# Editing a nanobody against an Arcobacter thioredoxin domain-containing protein

The target is a thioredoxin domain-containing protein from Arcobacter.

Target sequence: MKAISNLEQIKEIIASREALIIYFSSKSCSVCKVLKPKIEKEVSSYFDKISFFEIKIEESLEISSYFTVFQAPTILFYLDGKEFLKEGKNISISAFINAIKRPYEMFYGE

Starting nanobody, numbered sequentially along the chain: QVQLVESGGGLVQAGGSLRLSCAASGSVSSFTAAGWYRQAPGKQRELVAAIFVSGKTRYADSVKGRFTLSRDNAKNTVYLQMNSLKPEDTAVYYCNVPYYNSYWGQGTQVTVSS

Backbone model:
């Protein structure tokens, strides 16, 4: 999972229209530390075309404001330049995976 | 909460055309993406075509050049224009909107006679 701190860079990635997950965390969030490797493992086992990025809210307030994300953990799924899914606080990894399977299949044909 | 209604199926001779419609109602005000799947007897449901709000489309290799997706955002409806139909296209066609927990229609039968 890549750390990113530049809003312009994130906008360029979204403009590429490829699938991406943006994971919002904070240094004080102990749940975030446990959840991050679980999300990475589960997503990579089902999907090979999704890019992962991590945003630390306190280090990237401009980015957090742009996406209107002020809680950690929060996970966003983008595809085709659009937000498909935003989950926060009590994230179910299995529910998240199931929710993105169909749009991923439709977009990539796999 | 979301209700999908497929229409436009029927019996047609090989080489003919049909236009399927999928109208959405309920809590979804617009499609981010929508697609058509089909299922022939004894086979698994397969993706036929998909359209995204950006206008991007994707087609199964078996239908490329013969089928065309389009959308009418004012009516919350997607259309599948099926030309040069073959007996192999015989199936129940299902509309799908992949928004949180995916919604399906009831299906519309397409039968292509030789």
């Amino acid at each position: 999972m890549k750390a990113i701190s530049n809003l312009e860079q994130i906008k360029e990635i979204i403009a590429s229209r490829e699938a991406l997950i943006i994971y919002f965390s904070s240094k004080s969030c102990s749940v975030c530390k446990v959840l991050k490797p679980k999300i990475e493992k589960e997503v990579s086992s089902y999907f090979d075309k999704i890019s992962f990025f991590e945003i630390k809210i306190e280090e990237s307030l401009e980015i957090s404001s742009y996406f209107t994300v002020f809680q950690a953990p929060t996970i966003l799924f983008y595809l085709d330049g659009k937000e498909f899914l935003k989950e926060g606080k009590n994230i179910s990894i299995s529910a998240f995976i199931n929710a993105i399977k169909r749009p991923y299949e439709m977009f990539y044909g796999e | 909460q979301v209700q999908l209604v497929e229409s436009g199926g029927g019996l047609v001779q090989a080489g003919g055309s049909l236009r399927l419609s999928c109208a959405a109602s309920g809590s979804v005000s617009s499609f981010t993406a929508a697609g058509w799947y089909r299922q022939a007897p004894g086979k698994q449901r397969e993706l036929v075509a998909a359209i995204f709000v950006s206008g991007k489309t994707r087609y199964a290799d078996s239908v490329k050049g013969r089928f065309t997706l389009s959308r009418d955002n004012a009516k919350n409806t997607v259309y599948l224009q099926m030309n040069s139909l073959k007996p192999e296209d015989t199936a129940v066609y299902y509309c799908n909107v992949p928004y949180y927990n995916s919604y399906w229609g009831q299906g519309t039968q397409v039968t292509v006679s030789s």

All structures and outcomes here come from computation, and none has been measured.

## Step 1: G35R+S102F

G35R+S102F is predicted to impair binding severely. In the starting binder, framework residue G35 grazes target M106, while S102 in CDR3 grazes target R102. The variant cannot be placed reliably on the target, so its contacts are unknown. Arginine may be too large and too charged to replace a glycine beside that methionine, but either edit could be responsible.

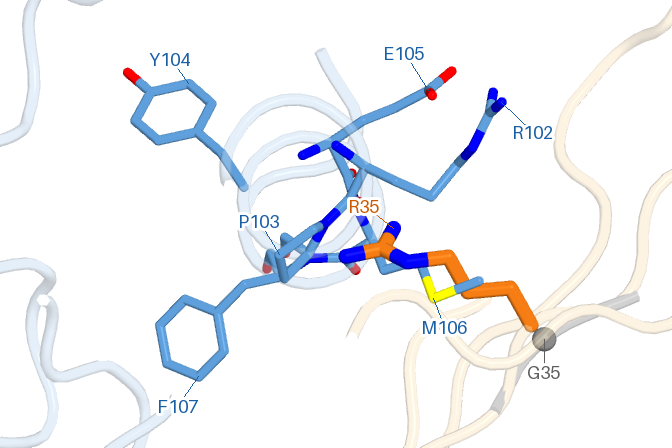
G35R is laid onto the earlier pose, with the old side chain gray, the new one orange and target residues R102 through F107 blue. These views use one predicted model apiece and draw its polar contacts as dashes; the description keeps to bonds found in a majority of the models.

## Step 2: F52S

The CDR2 edit F52S is predicted to be damaging. Binder F52 rests against target D80, F84, M106 and F107, a largely hydrophobic patch. With serine, no dependable complex emerges. A small polar side chain probably leaves uncovered much of the surface that the ring buries.

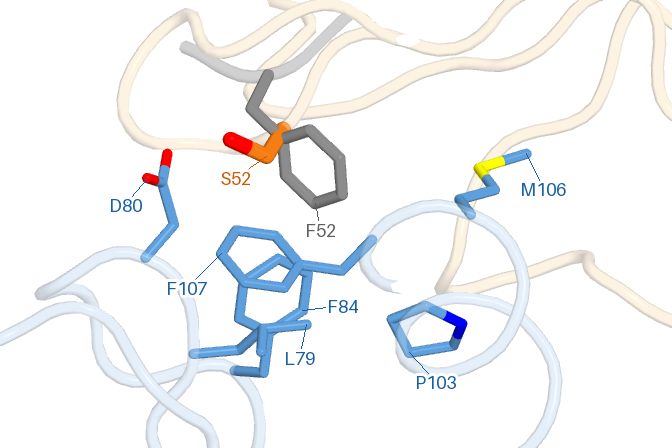
F52S is overlaid on the earlier pose near target D80, F84, M106 and F107.

## Step 3: F52L

F52L is predicted to be highly damaging. Leucine keeps the binder hydrophobic where it faces target F84, M106 and F107, yet the variant's placement is uncertain. Hydrophobicity alone therefore seems insufficient, and the flat aromatic ring may be what suits the target's phenylalanines.

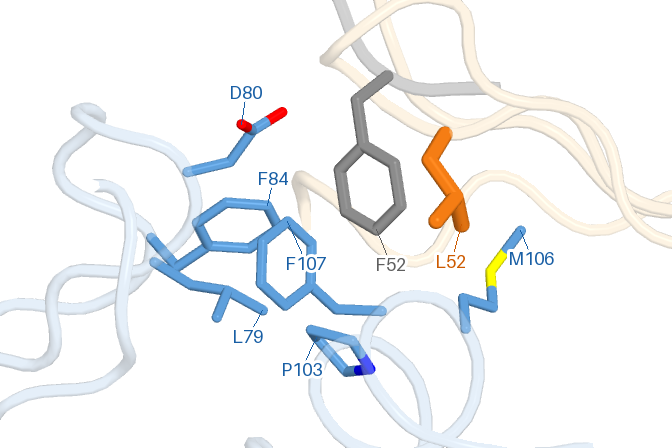
F52L is shown with target L79, F84, M106 and F107.

## Step 4: F52I

F52I is predicted to impair binding sharply. Isoleucine branches close to the backbone and is unlikely to reproduce the ring's reach from target D80 to F107, though there is no trustworthy structure to confirm this. Both branched replacements fare worse than serine, suggesting that an ill-fitting shape can cost more than a gap.

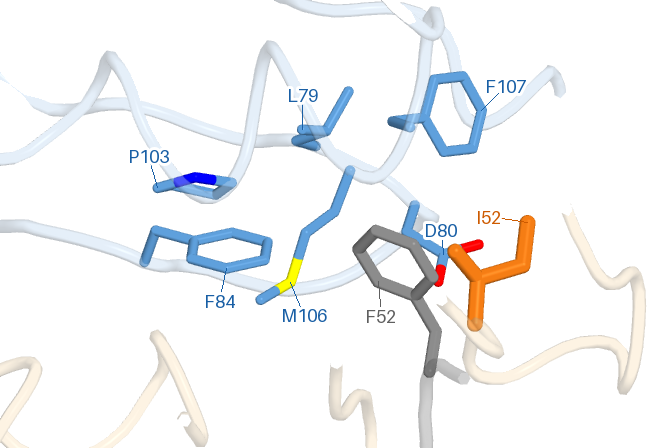
F52I appears among target D80, F84, M106 and F107.

## Step 5: V53Y+S102Y

Together, V53Y+S102Y are predicted to impair binding. Binder V53 in CDR2 lies against target K82, and binder S102 only brushes target R102. Tyrosine can often lie favorably along such basic side chains, but here the binding arrangement is unresolved, and the old contacts do not explain the loss. The starting nanobody remains the best design so far.

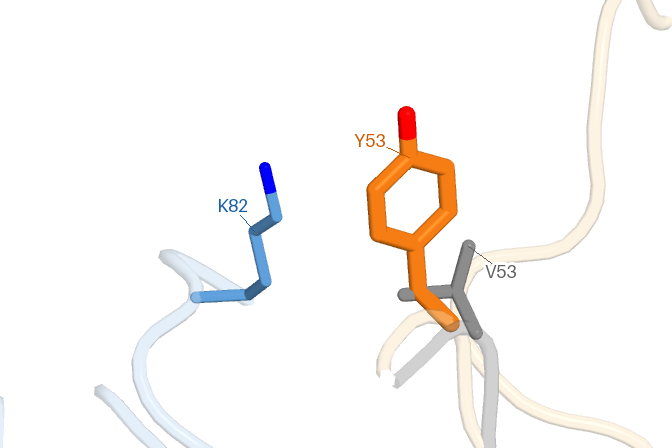
V53Y is shown beside target K82.

## Step 6: P98I+Y100G

The CDR3 pair P98I+Y100G is predicted to improve binding greatly. Binder P98 contacts target R102, P103 and M106, whereas I98 contacts target F84, P103 and M106. Binder Y100 leans on target L85 and E87, while G100 only skims target F84, L85 and A99.

Isoleucine may fill out the hydrophobic patch that binder F52 also covers, and removing the proline and tyrosine may let the loop settle differently. Neither edit can be credited alone. Both are carried forward in the best design so far.

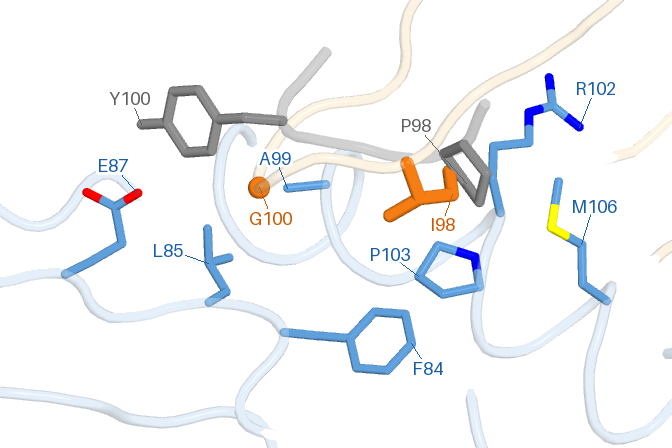
P98I+Y100G is shown with target F84, L85, E87, R102, P103 and M106.

## Step 7: F52N+R58M

F52N+R58M, both in CDR2, is predicted to be very damaging. In the best design so far, binder F52 still covers the patch around target F84 and M106, and binder R58 lies along target Y108 and G109. The variant has no well-defined position on the target. Trading the ring for a polar amide fits the earlier losses at position 52, although methionine may contribute too.

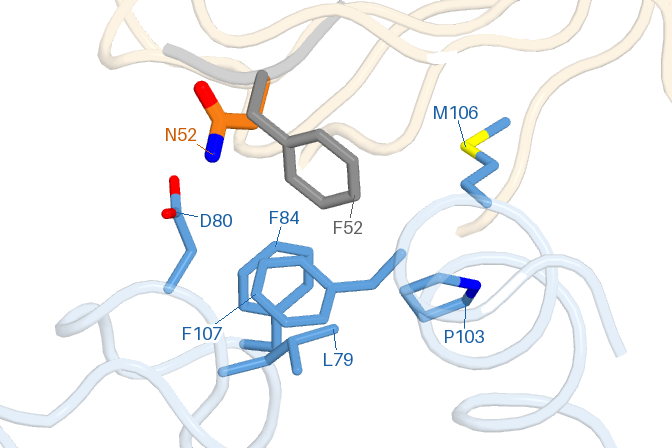
F52N is superimposed on the earlier pose with target D80, F84, M106 and F107.

## Step 8: G100R+S102D

G100R+S102D is predicted to impair binding heavily. Binder D102 keeps the contact that serine now makes with target R102 and adds a salt bridge to it. However, binder R100 finds no stable partner where glycine skimmed the target, and binder A33 and F52 both lose contact with target F84.

A plausible reading is that the altered CDR3 shifts the binder away from the hydrophobic patch. A new salt bridge does not guarantee a better interface overall.

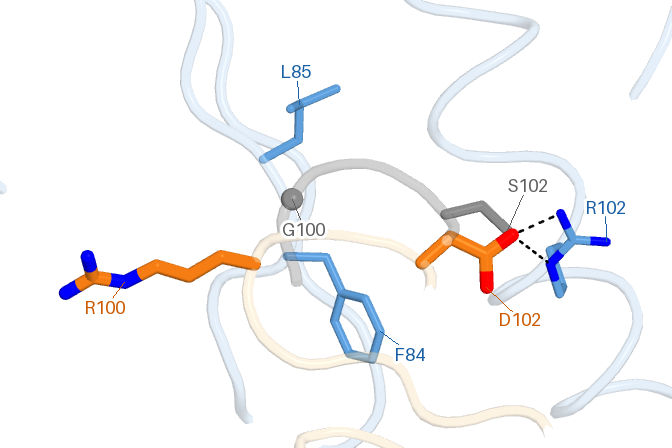
G100R+S102D is drawn with target F84, L85 and R102.

## Step 9: A50P+F52M

A50P+F52M is predicted to be damaging. In CDR2, binder P50 touches target M106 just as alanine does. Binder M52 retains target M106 and F107 but gives up the ring's contacts with target D80 and F84. Elsewhere, binder Y37 gains contact with target R102, and binder R58 forms a hydrogen bond to the backbone of target E105. These gains apparently fail to offset the reduced coverage at position 52, or any strain from the proline.

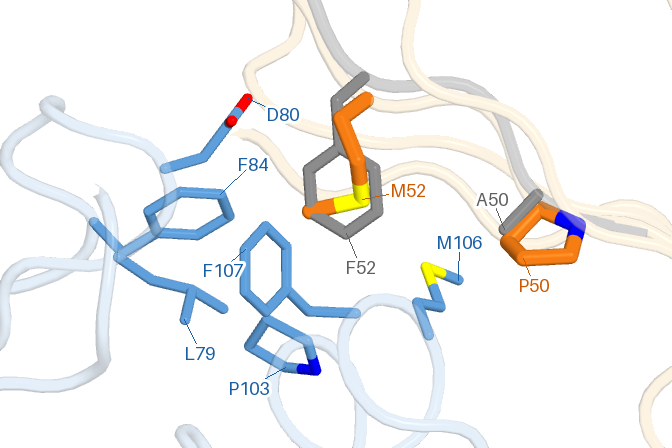
A50P+F52M appears with target D80, F84, M106 and F107.

## Step 10: R58E

The charge reversal R58E is predicted to impair binding severely. Binder R58 meets target Y108 and G109 at the C-terminal end of a helix, where exposed backbone carbonyls generally favor positive charge. Glutamate is shorter and may be repelled there, although the variant yields no reliable structure to inspect.

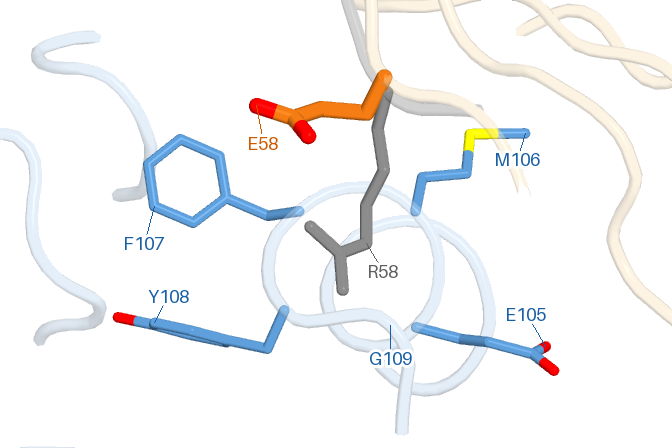
R58E is laid onto the earlier pose beside target residues E105 through G109.

## Step 11: A50M

A50M is predicted to be strongly damaging. The methyl group of binder A50 already reaches target M106, and with methionine the complex becomes uncertain. The likely problem is space, since even a chemically compatible side chain can push closely fitted surfaces apart.

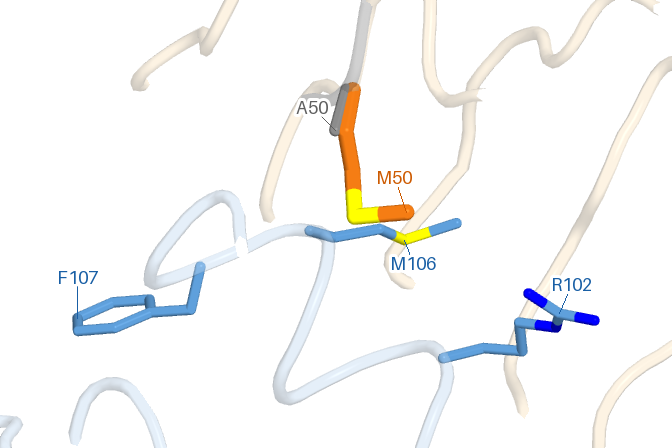
A50M is overlaid on the earlier pose with target R102, M106 and F107.

## Step 12: F31A+G100R

F31A+G100R is predicted to impair binding greatly. Binder F31 in CDR1 has no consistent target contact, and binder G100 lightly touches target F84, L85 and A99. The new contacts cannot be established. F31 might support its own loop, while G100R has now appeared in two large losses, which casts suspicion on it without isolating it.

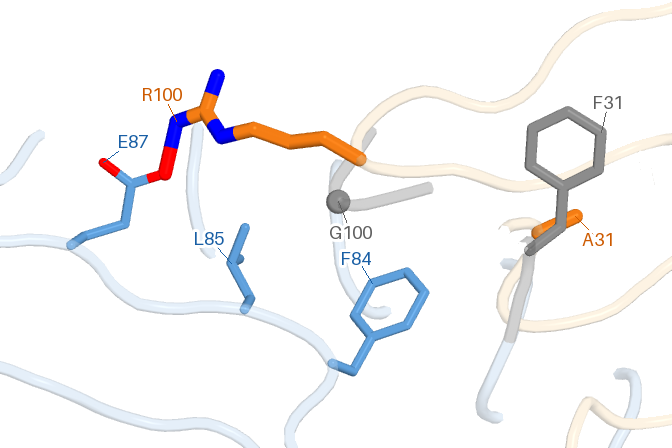
F31A+G100R is shown with target F84, L85 and E87.

## Step 13: A33I

In CDR1, A33I is predicted to be severely damaging. Binder A33 sits directly against target F84, and the isoleucine variant finds no convincing fit. As at position 50, alanine may occupy a space too tight for a larger hydrophobic group.

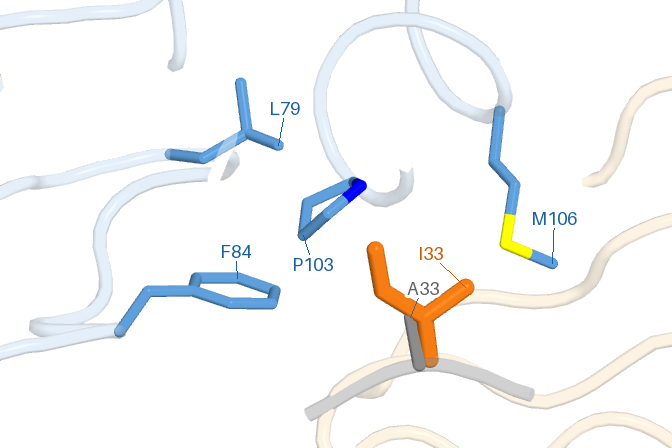
A33I is drawn among target L79, F84, P103 and M106.

## Step 14: A33G+K56E

A33G+K56E is predicted to impair binding sharply. Glycine removes the binder methyl group that meets target F84, and glutamate replaces the CDR2 lysine lying along target F107. The resulting complex is poorly defined. Lost packing, a looser CDR1 or a negative charge near target D80 could each contribute.

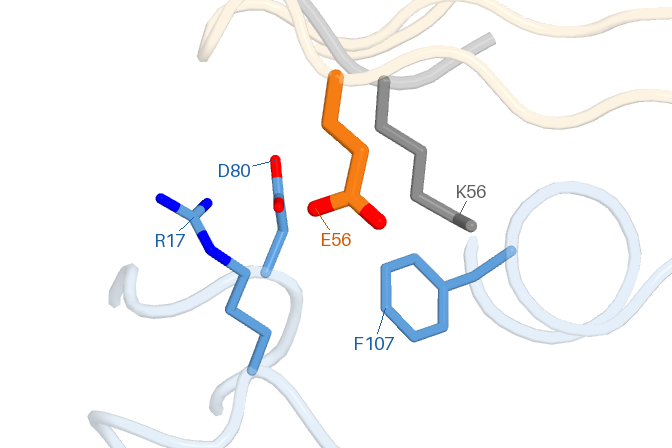
K56E appears with target R17, D80 and F107.

## Step 15: S54D+K56L

The CDR2 pair S54D+K56L is predicted to be highly damaging. Binder S54 forms a hydrogen bond with target D80, and binder K56 contacts target F107. Aspartate would set one carboxylate against another, so repulsion is a reasonable explanation. It stays tentative because the edits come together and the variant cannot be positioned with confidence.

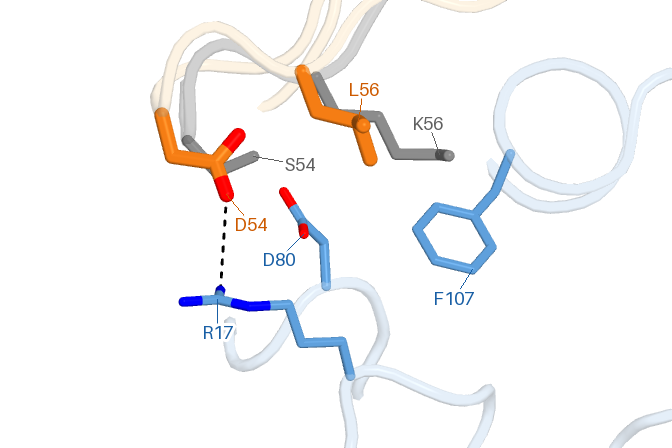
S54D+K56L is shown near target R17, D80 and F107.

## Step 16: T32L

In CDR1, T32L is predicted to be advantageous. Binder T32 touches target F84, and leucine keeps that contact while also reaching target K82. Elsewhere, binder F52 gains target L79, and binder Y37 and N96 gain target R102.

The longer nonpolar side chain probably spans the target's aromatic ring and the hydrocarbon stem of its lysine, helping the binder seat more closely. T32L joins P98I+Y100G in the best design so far.

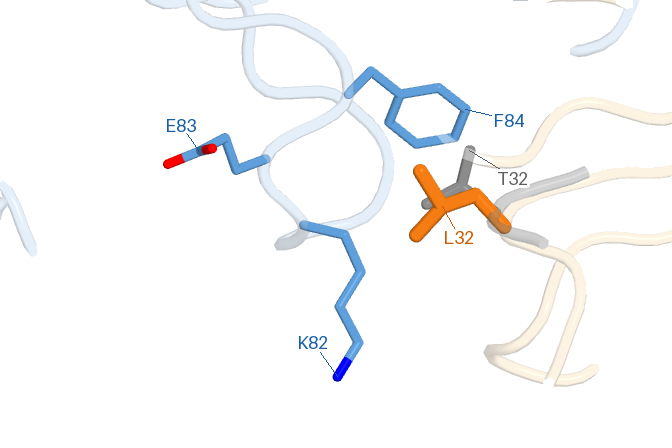
T32L is drawn beside target K82, E83 and F84.

## Step 17: K56L+S102N

K56L+S102N is predicted to impair binding. Binder L56 preserves lysine's contact with target F107, and binder N102 meets target R102 more fully than serine does, but binder R58 loses target G109. These small shifts do not clearly explain the result. The positive charge at position 56 may matter, though this pair cannot establish that.

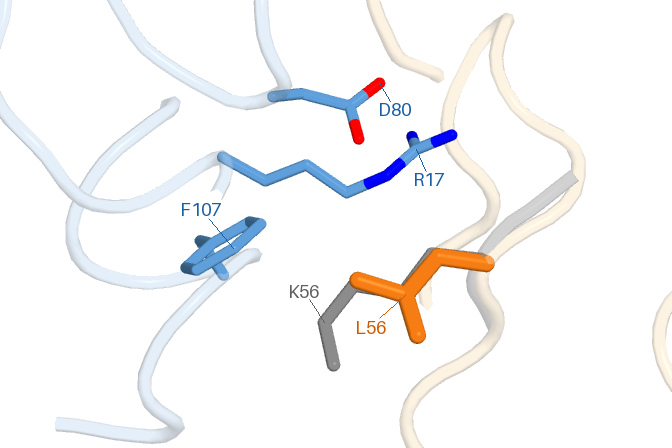
K56L is shown with target R17, D80 and F107.

## Step 18: K56R

K56R is predicted to be tolerated, leaving binding essentially unchanged. Binder R56 lies against target F107 as lysine does, which suggests that either long, positively charged side chain serves here. The edit is not carried forward.

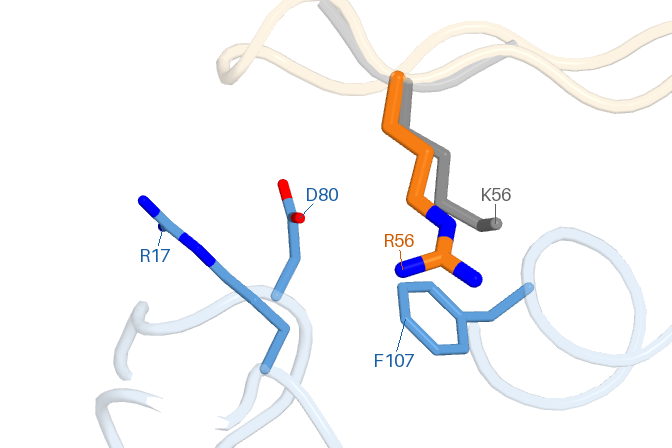
K56R appears alongside target R17, D80 and F107.

## Step 19: V53I+N96Y

V53I+N96Y is predicted to improve binding. Binder I53 keeps valine's contact with target K82, and Y96 in CDR3 keeps asparagine's contacts with target R102 and M106. Meanwhile, binder I98, which touches target R102 and M106 before these edits, loses both.

The tyrosine ring may take over that stretch of helix, lying against the arginine and methionine, while isoleucine may cover more of the target lysine's stem. Their shares cannot be separated, and both edits are kept.

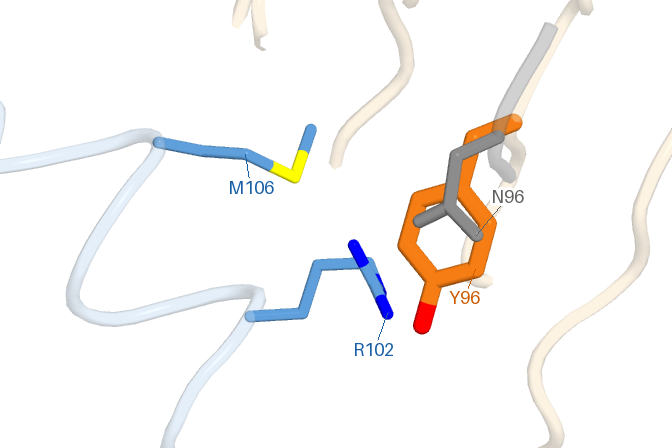
N96Y is drawn with target R102 and M106.

## The final design: T32L+V53I+N96Y+P98I+Y100G

The best design overall combines the edits from steps 6, 16 and 19, which together are predicted to improve binding greatly over the starting nanobody.

Final sequence: QVQLVESGGGLVQAGGSLRLSCAASGSVSSFLAAGWYRQAPGKQRELVAAIFISGKTRYADSVKGRFTLSRDNAKNTVYLQMNSLKPEDTAVYYCYVIYGNSYWGQGTQVTVSS

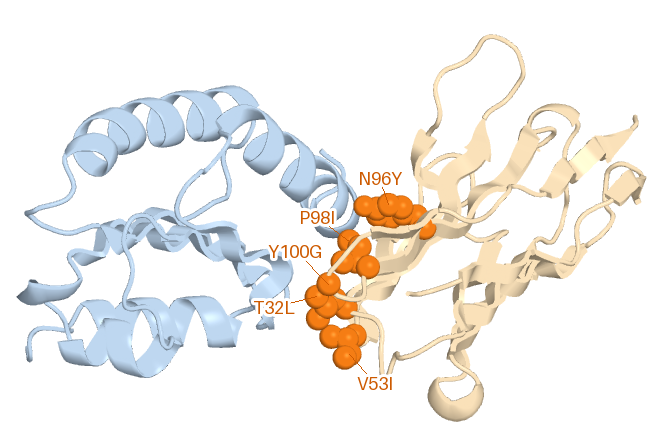
The whole final complex shows the target in pale blue, the binder in pale orange and the side chains that differ from the start as orange spheres.

## What this target wants from a binder

The predictions favor close coverage of the hydrophobic surface formed by target L79, F84, P103, M106 and F107. Binder position 52 is central, and phenylalanine there outperforms every replacement tried. Around it, they favor small alanines at binder positions 33 and 50 and the longer leucine at 32. Isoleucine at 98 with glycine at 100 is favored as a pair, as is isoleucine at 53 with tyrosine at 96.

At the rim, the modelled complex uses binder S54 for hydrogen bonds to target R17 and D80. Long, positive side chains are favored nearby: lysine or arginine at binder position 56 against target F107, and arginine at 58 by the end of the target helix. Binder framework residues Y37, L47 and W104 collectively contact target R102, E105 and M106, although no step tests them.

The predictions argue against removing the binder's ring at 52, adding bulk at 33 or 50, and reversing the charge at 58. Acidic residues at 54 or 56 and arginine at 35 or 100 also look unfavorable, as do the replacements tried at binder position 102, but that evidence comes only from paired edits.